The target is the bacterial colicin E5 immunity protein: MNTRVDRNKRYENFILFFELDGNSVMKLSSSAAIDVCKECTRREMYVWRIEGGIWHNPGFEARIDCIWDSCFNPKSNSNPSLEYNNRLAEEFVKEEMDSYDVFIVTIYKENLS

The starting design is an 83-residue minibinder: QRVLAGELPEGFDLETAISIQMAIQAAYEAGDKAEARRLIVELFSFVREQMGTDDFAIEFYPEEGALLLEFEDREIYIDLTPQ

A model of the two together, with the target as the first chain:
């Protein structure tokens, strides 16, 4: 099914991140963001960035202290394992969910241009 | 300075959008979260009327004084820093 992300919705179901191509645009609850990180490991995808904040419904308030960036560099021979990388991302959401209630997950894709 | 990605429709009232965004920023600086939230809803309603669609997102960056309006095929980035 090819439906697109609703920009005014915070998604609770992590499966929709993959079905709707939520990369870098879908607003996720904390539980959905955690599950996206776990599923990325099964799908052999690197979580590259997590941005979190406050959901105003409508509106995403980004918070500068709720940003996680992966150390993954596609041009490096010295990257973290995919499992370790995605576990760090998952743990970041778990730590921040006490303060923030919406997350955007970015995964690495080689052909982004 | 304002940064635009994509085309604003003819007659889009950017000055009013900036005025609402400045009011949101002032509410944050005063610690008035209820007022900030009310103004965010007001900004959404204003942009919806100006663009003729509710199919967009507002991403708000109060610590950087910036606003991102995200549509399906374009983004409009507005920076309140002095020009």
């Amino acid at each position: 099914m090819n439906t697109r992300v609703d920009r005014n919705k915070r998604y609770e179901n992590f499966i929709l991140f993959f079905e709707l191509d939520g990369n870098s645009v879908m607003k996720l609850s904390s539980s959905a963001a955690i599950d996206v990180c776990k599923e990325c490991t099964r799908r052999e995808m690197y979580v590259w960035r997590i941005e979190g904040g406050i959901w105003h419904n409508p509106g995403f308030e980004a918070r500068i202290d709720c940003i996680w960036d992966s150390c993954f560099n596609p041009k490096s021979n010295s990257n973290p394992s995919l499992e370790y990388n995605n576990r760090l991302a998952e743990e970041f959401v778990k730590e921040e969910m006490d303060s923030y209630d919406v997350f955007i997950v970015t995964i690495y894709k080689e052909n982004l241009s | 300075q304002r940064v635009l990605a994509g085309e604003l429709p003819e007659g889009f009232d950017l000055e009013t959008a900036i005025s609402i965004q400045m009011a949101i920023q002032a509410a944050y600086e005063a610690g008035d979260k209820a007022e900030a939230r009310r103004l965010i809803v007001e900004l959404f309603s204003f942009v919806r009327e100006q663009m003729g669609t509710d199919d967009f997102a507002i991403e708000f960056y109060p610590e950087e004084g910036a606003l991102l309006l995200e549509f399906e095929d374009r983004e409009i980035y507005i920076d309140l820093t002095p020009q």

The site centers on a short target strand, Phe60 to Ala62, which pairs with the binder's first strand through backbone hydrogen bonds. The binder's second helix lies against target His56 and Pro58, while acidic binder residues face target Arg4, Arg7, Lys27 and Arg63.

Every structure and binding outcome here is a computational prediction, not a measurement. Each step mutates the incumbent, the best design so far, and its mutations carry forward only if the variant takes that place.

## Step 1: F60R and E70K

Binder Phe60 pairs with the target strand and rests against its Glu61, while Glu70, on the binder's second strand, grazes target Arg7 and Lys27. With both mutations, predicted binding goes down. The variant cannot be placed reliably on the target, and the two effects cannot be separated.

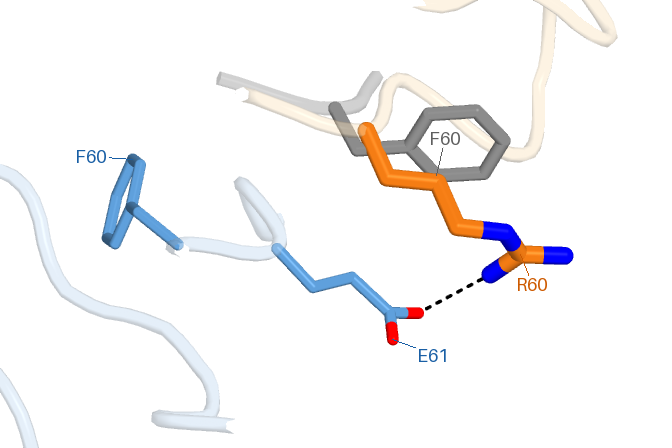
F60R beside target Phe60 and Glu61, with the old side chain gray, the new one orange and target residues blue. Only one of the repeated predictions is pictured each time, with dashes for its possible hydrogen bonds; some don't hold up in repeat predictions, and the text doesn't count them.

## Step 2: I40V

Ile40, on the binder's second helix, packs against target His56. Relative to the incumbent, I40V is predicted to disfavor complex formation. No dependable pose emerges, but valine, one carbon smaller, may cover the histidine ring less well.

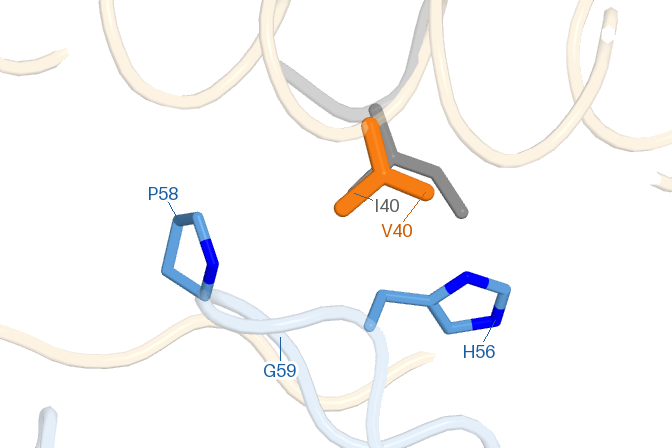
I40V near target His56, Pro58 and Gly59.

## Step 3: A57S

Ala57, on the binder's first strand, lies against target Arg7. The A57S variant is expected to bind about as well as the incumbent, which stays. Serine only brushes target Arg7, Asn8 and Lys27, so its hydroxyl apparently finds no useful partner.

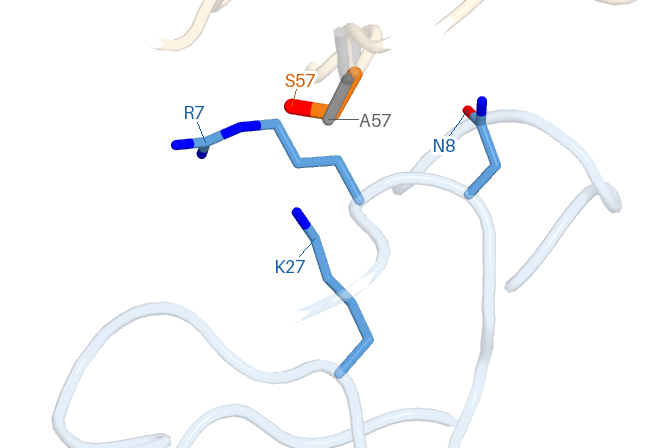
A57S near target Arg7, Asn8 and Lys27.

## Step 4: R37S

Arg37, on the binder's second helix, leans on target His56. If R37S is applied, predicted binding goes up, and the variant becomes the incumbent. Serine hydrogen-bonds to that histidine, probably supplying a directed contact without the cost of immobilizing a long, flexible side chain.

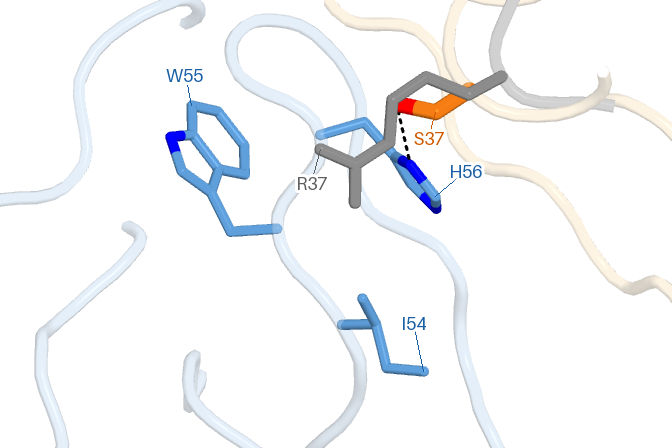
R37S with target Ile54, Trp55 and His56.

## Step 5: F44K

Binder Phe44, further along the same helix, contacts target Asn8 and Pro58. In the prediction, F44K strongly disfavors complex formation. The binder's placement becomes uncertain. Aromatic rings stack well on proline, and a charged, flexible lysine is presumably a poor substitute.

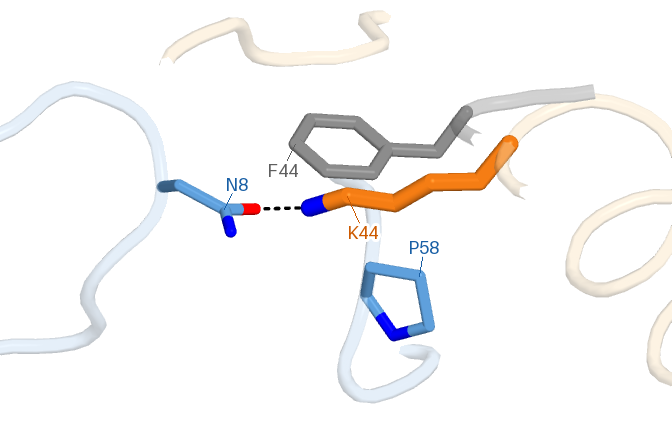
F44K beside target Asn8 and Pro58.

## Step 6: F44W and A57Q

Binder Phe44 meets target Asn8 and Pro58, while binder Ala57 now only skims target Arg7, Asn8 and Lys27. The double variant is expected to bind less avidly than the incumbent. Tryptophan keeps both contacts and hydrogen-bonds to target Asn8, and glutamine hydrogen-bonds to target Lys27. Added bulk at either position may cost more than these bonds repay.

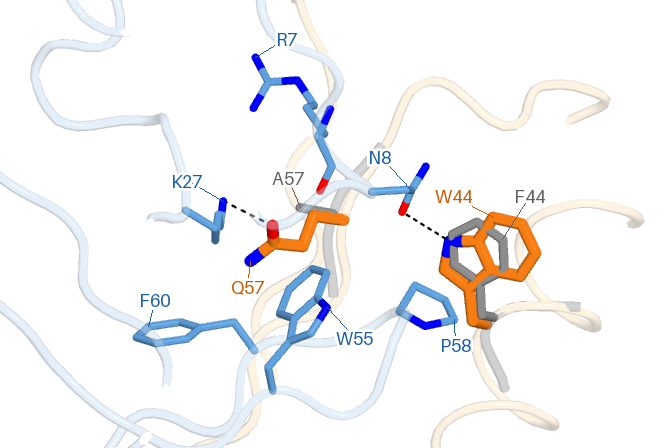
F44W and A57Q among target Arg7, Asn8, Lys27, Trp55, Pro58 and Phe60.

## Step 7: A57G and E59S

Binder Ala57 makes only those glancing contacts, whereas Glu59, on the same strand, forms a salt bridge with target Lys27 and rests on target Phe60. With both mutations, predicted binding rises sharply, giving a new incumbent. Glycine hardly reaches target Arg7 and Asn8, and serine keeps the ring contact without the salt bridge. Smaller side chains may let the strands settle together, though this step alone cannot divide the credit.

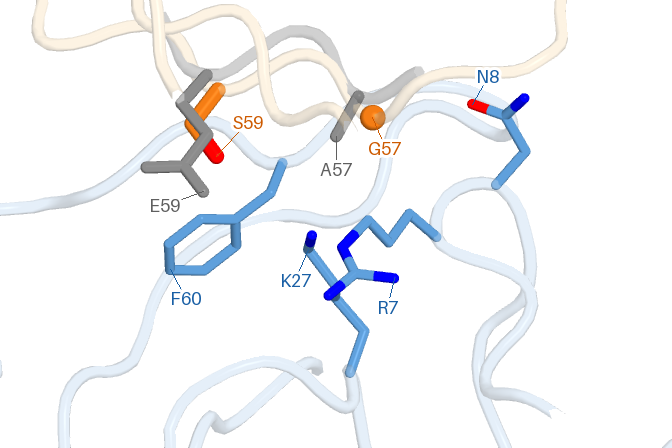
A57G and E59S with target Arg7, Asn8, Lys27 and Phe60.

## Step 8: S37A and E72D

Binder Ser37 hydrogen-bonds to target His56, and Glu72, in a binder loop, now scarcely reaches target Arg4 and Arg7. Together, the mutations are predicted to disfavor complex formation. Aspartate forms salt bridges with both arginines, but alanine has no steady contact. Backbone hydrogen bonds from binder Asp54 and Phe56 to target Asn8 vanish, and binder Asp55 approaches the like-charged target Asp6. These costs may outweigh the bridges, with either mutation possibly responsible.

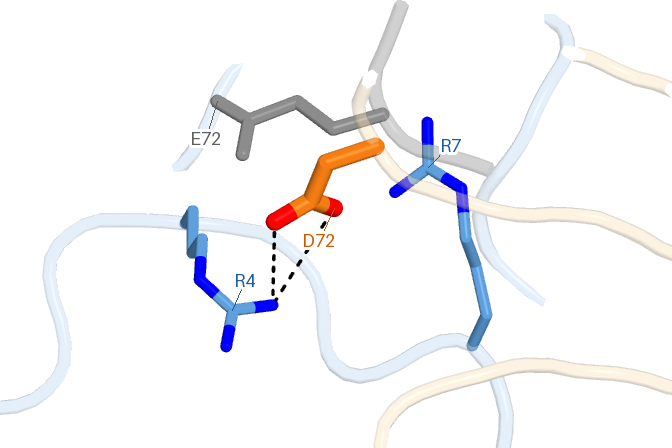
E72D beside target Arg4 and Arg7.

## Step 9: G57H

Binder Gly57 makes only faint contact with target Arg7 and Asn8. The G57H variant is expected to bind far less avidly than the incumbent. It yields no trustworthy pose, plausibly because a ring cannot fit here. Sparse contacts need not mean spare room.

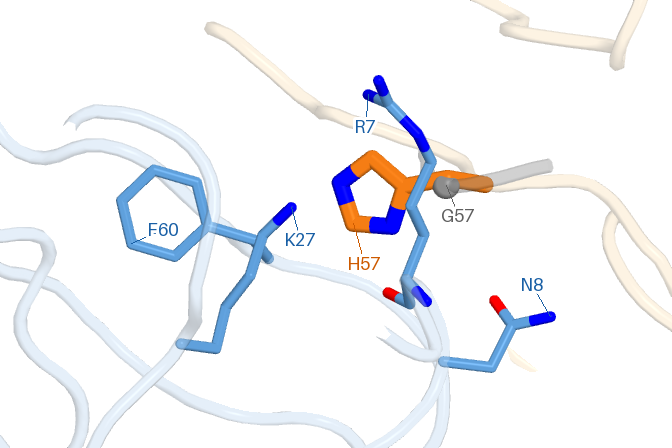
G57H near target Arg7, Asn8, Lys27 and Phe60.

## Step 10: S59E

Binder Ser59 rests on target Phe60. If glutamate is restored, predicted binding falls. The salt bridge to target Lys27 returns, but the backbone bonds to target Asn8 are lost, suggesting that the longer side chain disturbs the fit nearby. Because binder Gly57 remains, this reversal shows that serine contributes to the gain in step 7.

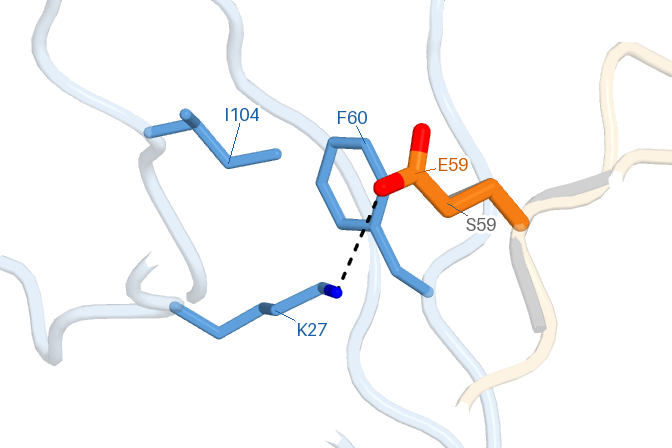
S59E with target Lys27, Phe60 and Ile104.

## Step 11: S37R

Binder Ser37 holds its hydrogen bond to target His56. Relative to the incumbent, returning to arginine disfavors the modelled complex. Arginine lies against the histidine and bonds to its backbone, but, as in step 8, the backbone bonds to target Asn8 disappear and binder Asp55 nears target Asp6. Accommodating arginine may shift the whole binder.

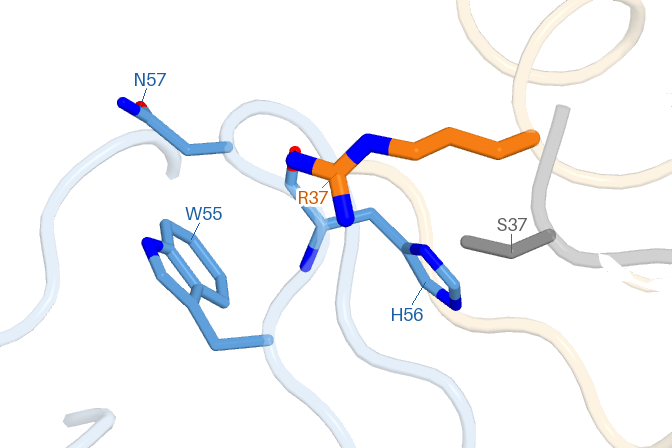
S37R beside target Trp55, His56 and Asn57.

## Step 12: S37L and F60I

Binder Ser37 bonds to target His56, and the backbone of binder Phe60 pairs with target Phe60 and Ala62. This variant is predicted to bind less avidly than the incumbent. Isoleucine preserves the pairing, leucine touches the histidine without a hydrogen bond, and the backbone bonds to target Asn8 are again lost. This fits a preference for serine at position 37, although F60I may share the blame.

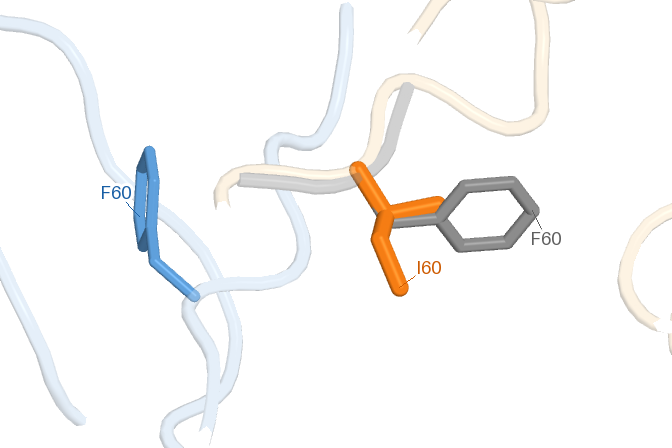
Binder mutation F60I opposite target Phe60.

## Step 13: V41I

Val41, on the binder's second helix, only just reaches target His56. With V41I, predicted binding goes up, and the variant becomes the incumbent. Isoleucine packs against the histidine, probably filling a small gap with its extra carbon. Binder Tyr28 also gains a hydrogen bond to target Arg63.

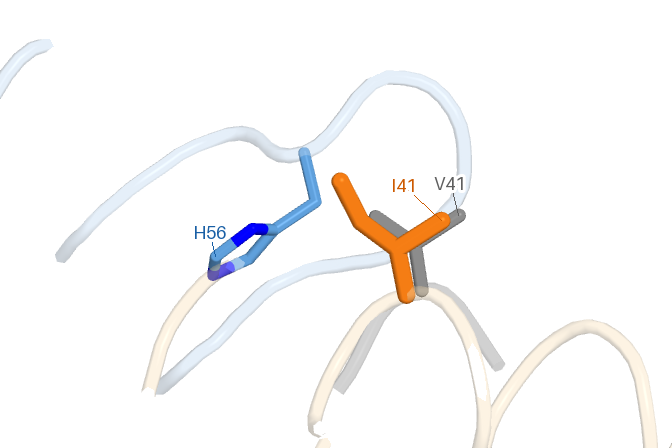
V41I beside target His56.

## Step 14: R48Y

Arg48, also on the binder's second helix, hydrogen-bonds to target Asn8 and lies along target Pro58. R48Y is predicted to disfavor complex formation strongly. Tyrosine makes no lasting contact, binder Ile40 leaves target Glu61, and binder Ile41 and Phe44 leave target His56. The rigid ring probably cannot reproduce arginine's reach, loosening the helix's hold.

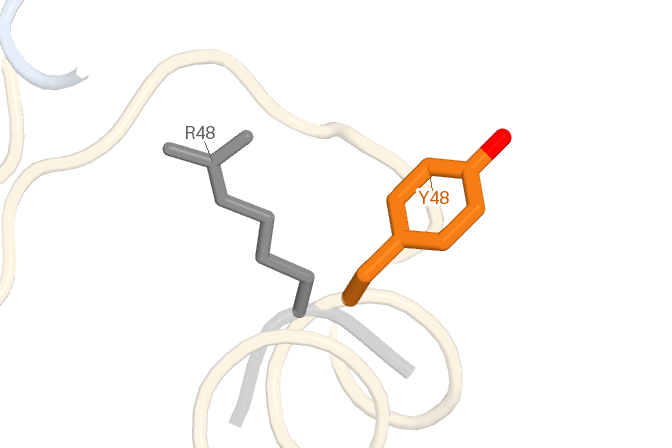
R48Y, with the old binder overlaid on the new pose and no target residue near enough to draw.

## Step 15: F60H and P62R

Binder Phe60 pairs with the target strand, and Pro62, in the following binder loop, sits against target Glu61 and Arg63. The variant is expected to bind less avidly than the incumbent. Histidine keeps the pairing, but the new arginine lies close to target Arg63, which loses its salt bridge to binder Glu63. Charge repulsion is a plausible cause, though neither mutation is tested alone.

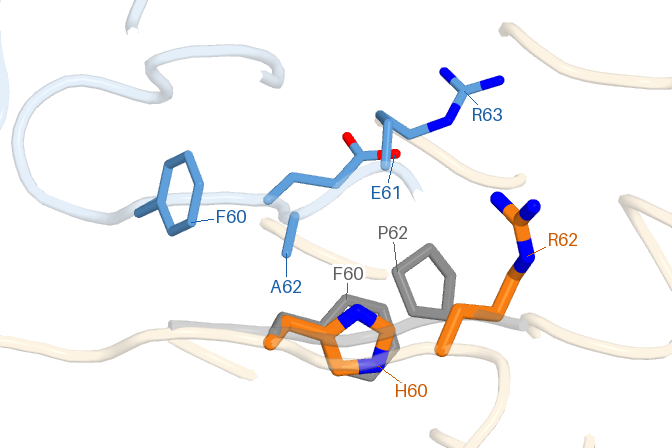
F60H and P62R along target Phe60, Glu61, Ala62 and Arg63.

## Step 16: S59L

Binder Ser59 contacts target Phe60. If leucine replaces it, predicted binding drops. Leucine keeps that contact, but the binder's second helix loses the same packing as in step 14. Since glutamate also trails serine, size seems to matter more here than charge or hydrophobicity.

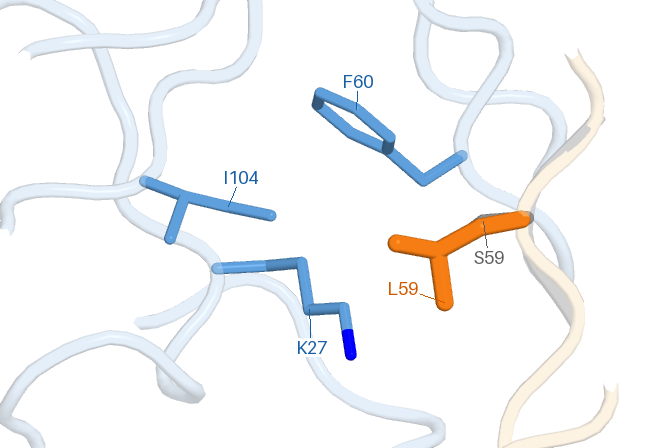
S59L with target Lys27, Phe60 and Ile104.

## Step 17: G57S

Binder Gly57 lightly brushes target Arg7 and Asn8. Relative to the incumbent, G57S strongly disfavors the modelled complex. Serine presses on target Arg7, and the same helix contacts are lost. Even a small side chain may wedge the partners apart. Because serine and alanine are comparable in step 3, glycine probably contributes to the gain in step 7 too.

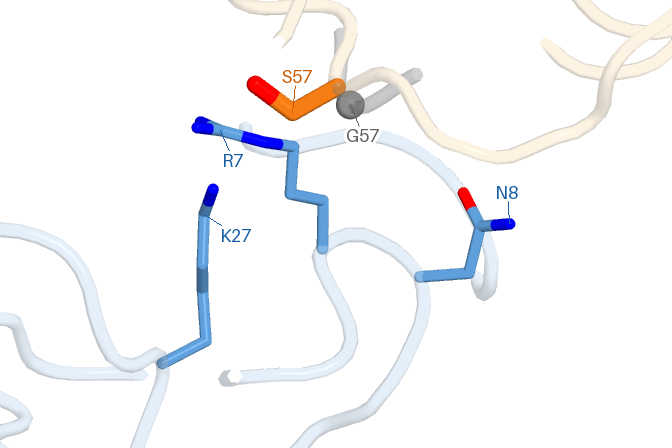
G57S near target Arg7, Asn8 and Lys27.

## Step 18: P62A and E63K

Binder Pro62 touches target Glu61 and Arg63, while binder Glu63 forms a salt bridge with that arginine and hydrogen-bonds to the backbone of target Ile64. The variant is expected to bind far less avidly than the incumbent. Alanine makes little contact, and lysine retains only packing against target Ile64. Binder Tyr28 also loses its bond to target Arg63. Lost packing and reversed charge may both contribute.

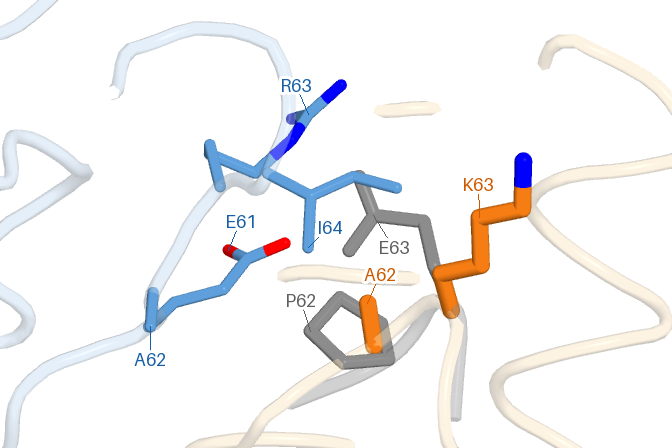
P62A and E63K along target Glu61, Ala62, Arg63 and Ile64.

## Step 19: E72K

In the incumbent, binder Glu72 packs against target Arg4 and forms a salt bridge with it. If E72K is applied, predicted binding falls steeply. Lysine merely grazes target Met1 and Thr3, and the helix contacts lost in step 14 disappear again. Binder Glu70 gains a salt bridge to target Arg7, but a positive charge at position 72 probably suits this basic patch poorly.

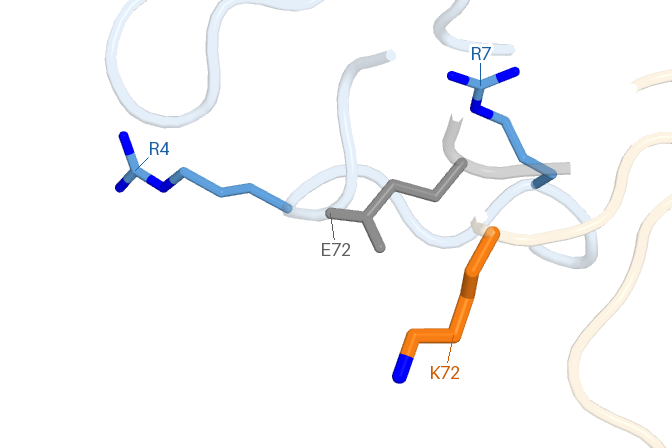
E72K near target Arg4 and Arg7.

## The resulting design

The best design is the incumbent from step 13: QRVLAGELPEGFDLETAISIQMAIQAAYEAGDKAEASRLIIELFSFVREQMGTDDFGISFYPEEGALLLEFEDREIYIDLTPQ

It carries R37S, V41I, A57G and E59S. Its interface is confidently modelled, and its predicted binding is far better than that of the starting design.

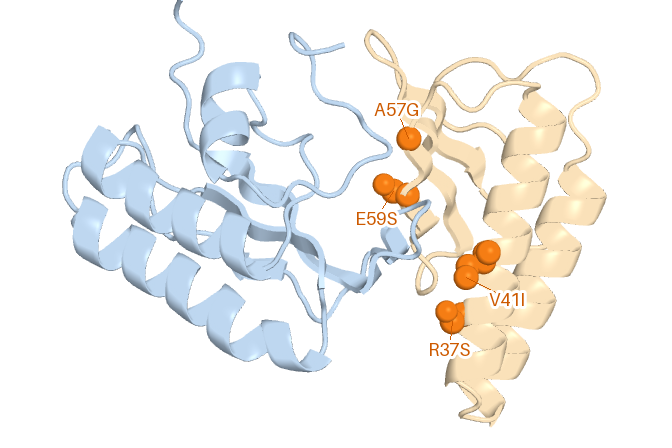
The final complex, with the target pale blue, the binder pale orange and side chains that differ from the start as orange spheres.

The predictions favor a binder whose backbone at positions 58 and 60 pairs with target Phe60 and Ala62, with little bulk nearby: glycine at 57 and serine at 59. Around target His56 and Pro58, they favor a binder helix offering a small hydrogen-bonding serine at 37, isoleucines at 40 and 41, phenylalanine at 44, and an arginine at 48 that reaches target Asn8.

At the edges, the favored binder answers positive charge with acids, placing Glu72 at target Arg4, Glu63 at target Arg63 and Glu70 at target Lys27, while its Pro62 packs against target Glu61 and Arg63. Of these four binder positions, only 72 is tested alone.

The predictions argue against any side chain at binder position 57, larger residues at 37 or 59, a shorter one at 40, tyrosine at 48, and lysine at 44 or 72. They also disfavor gaining a salt bridge at the expense of the backbone hydrogen bonds to target Asn8.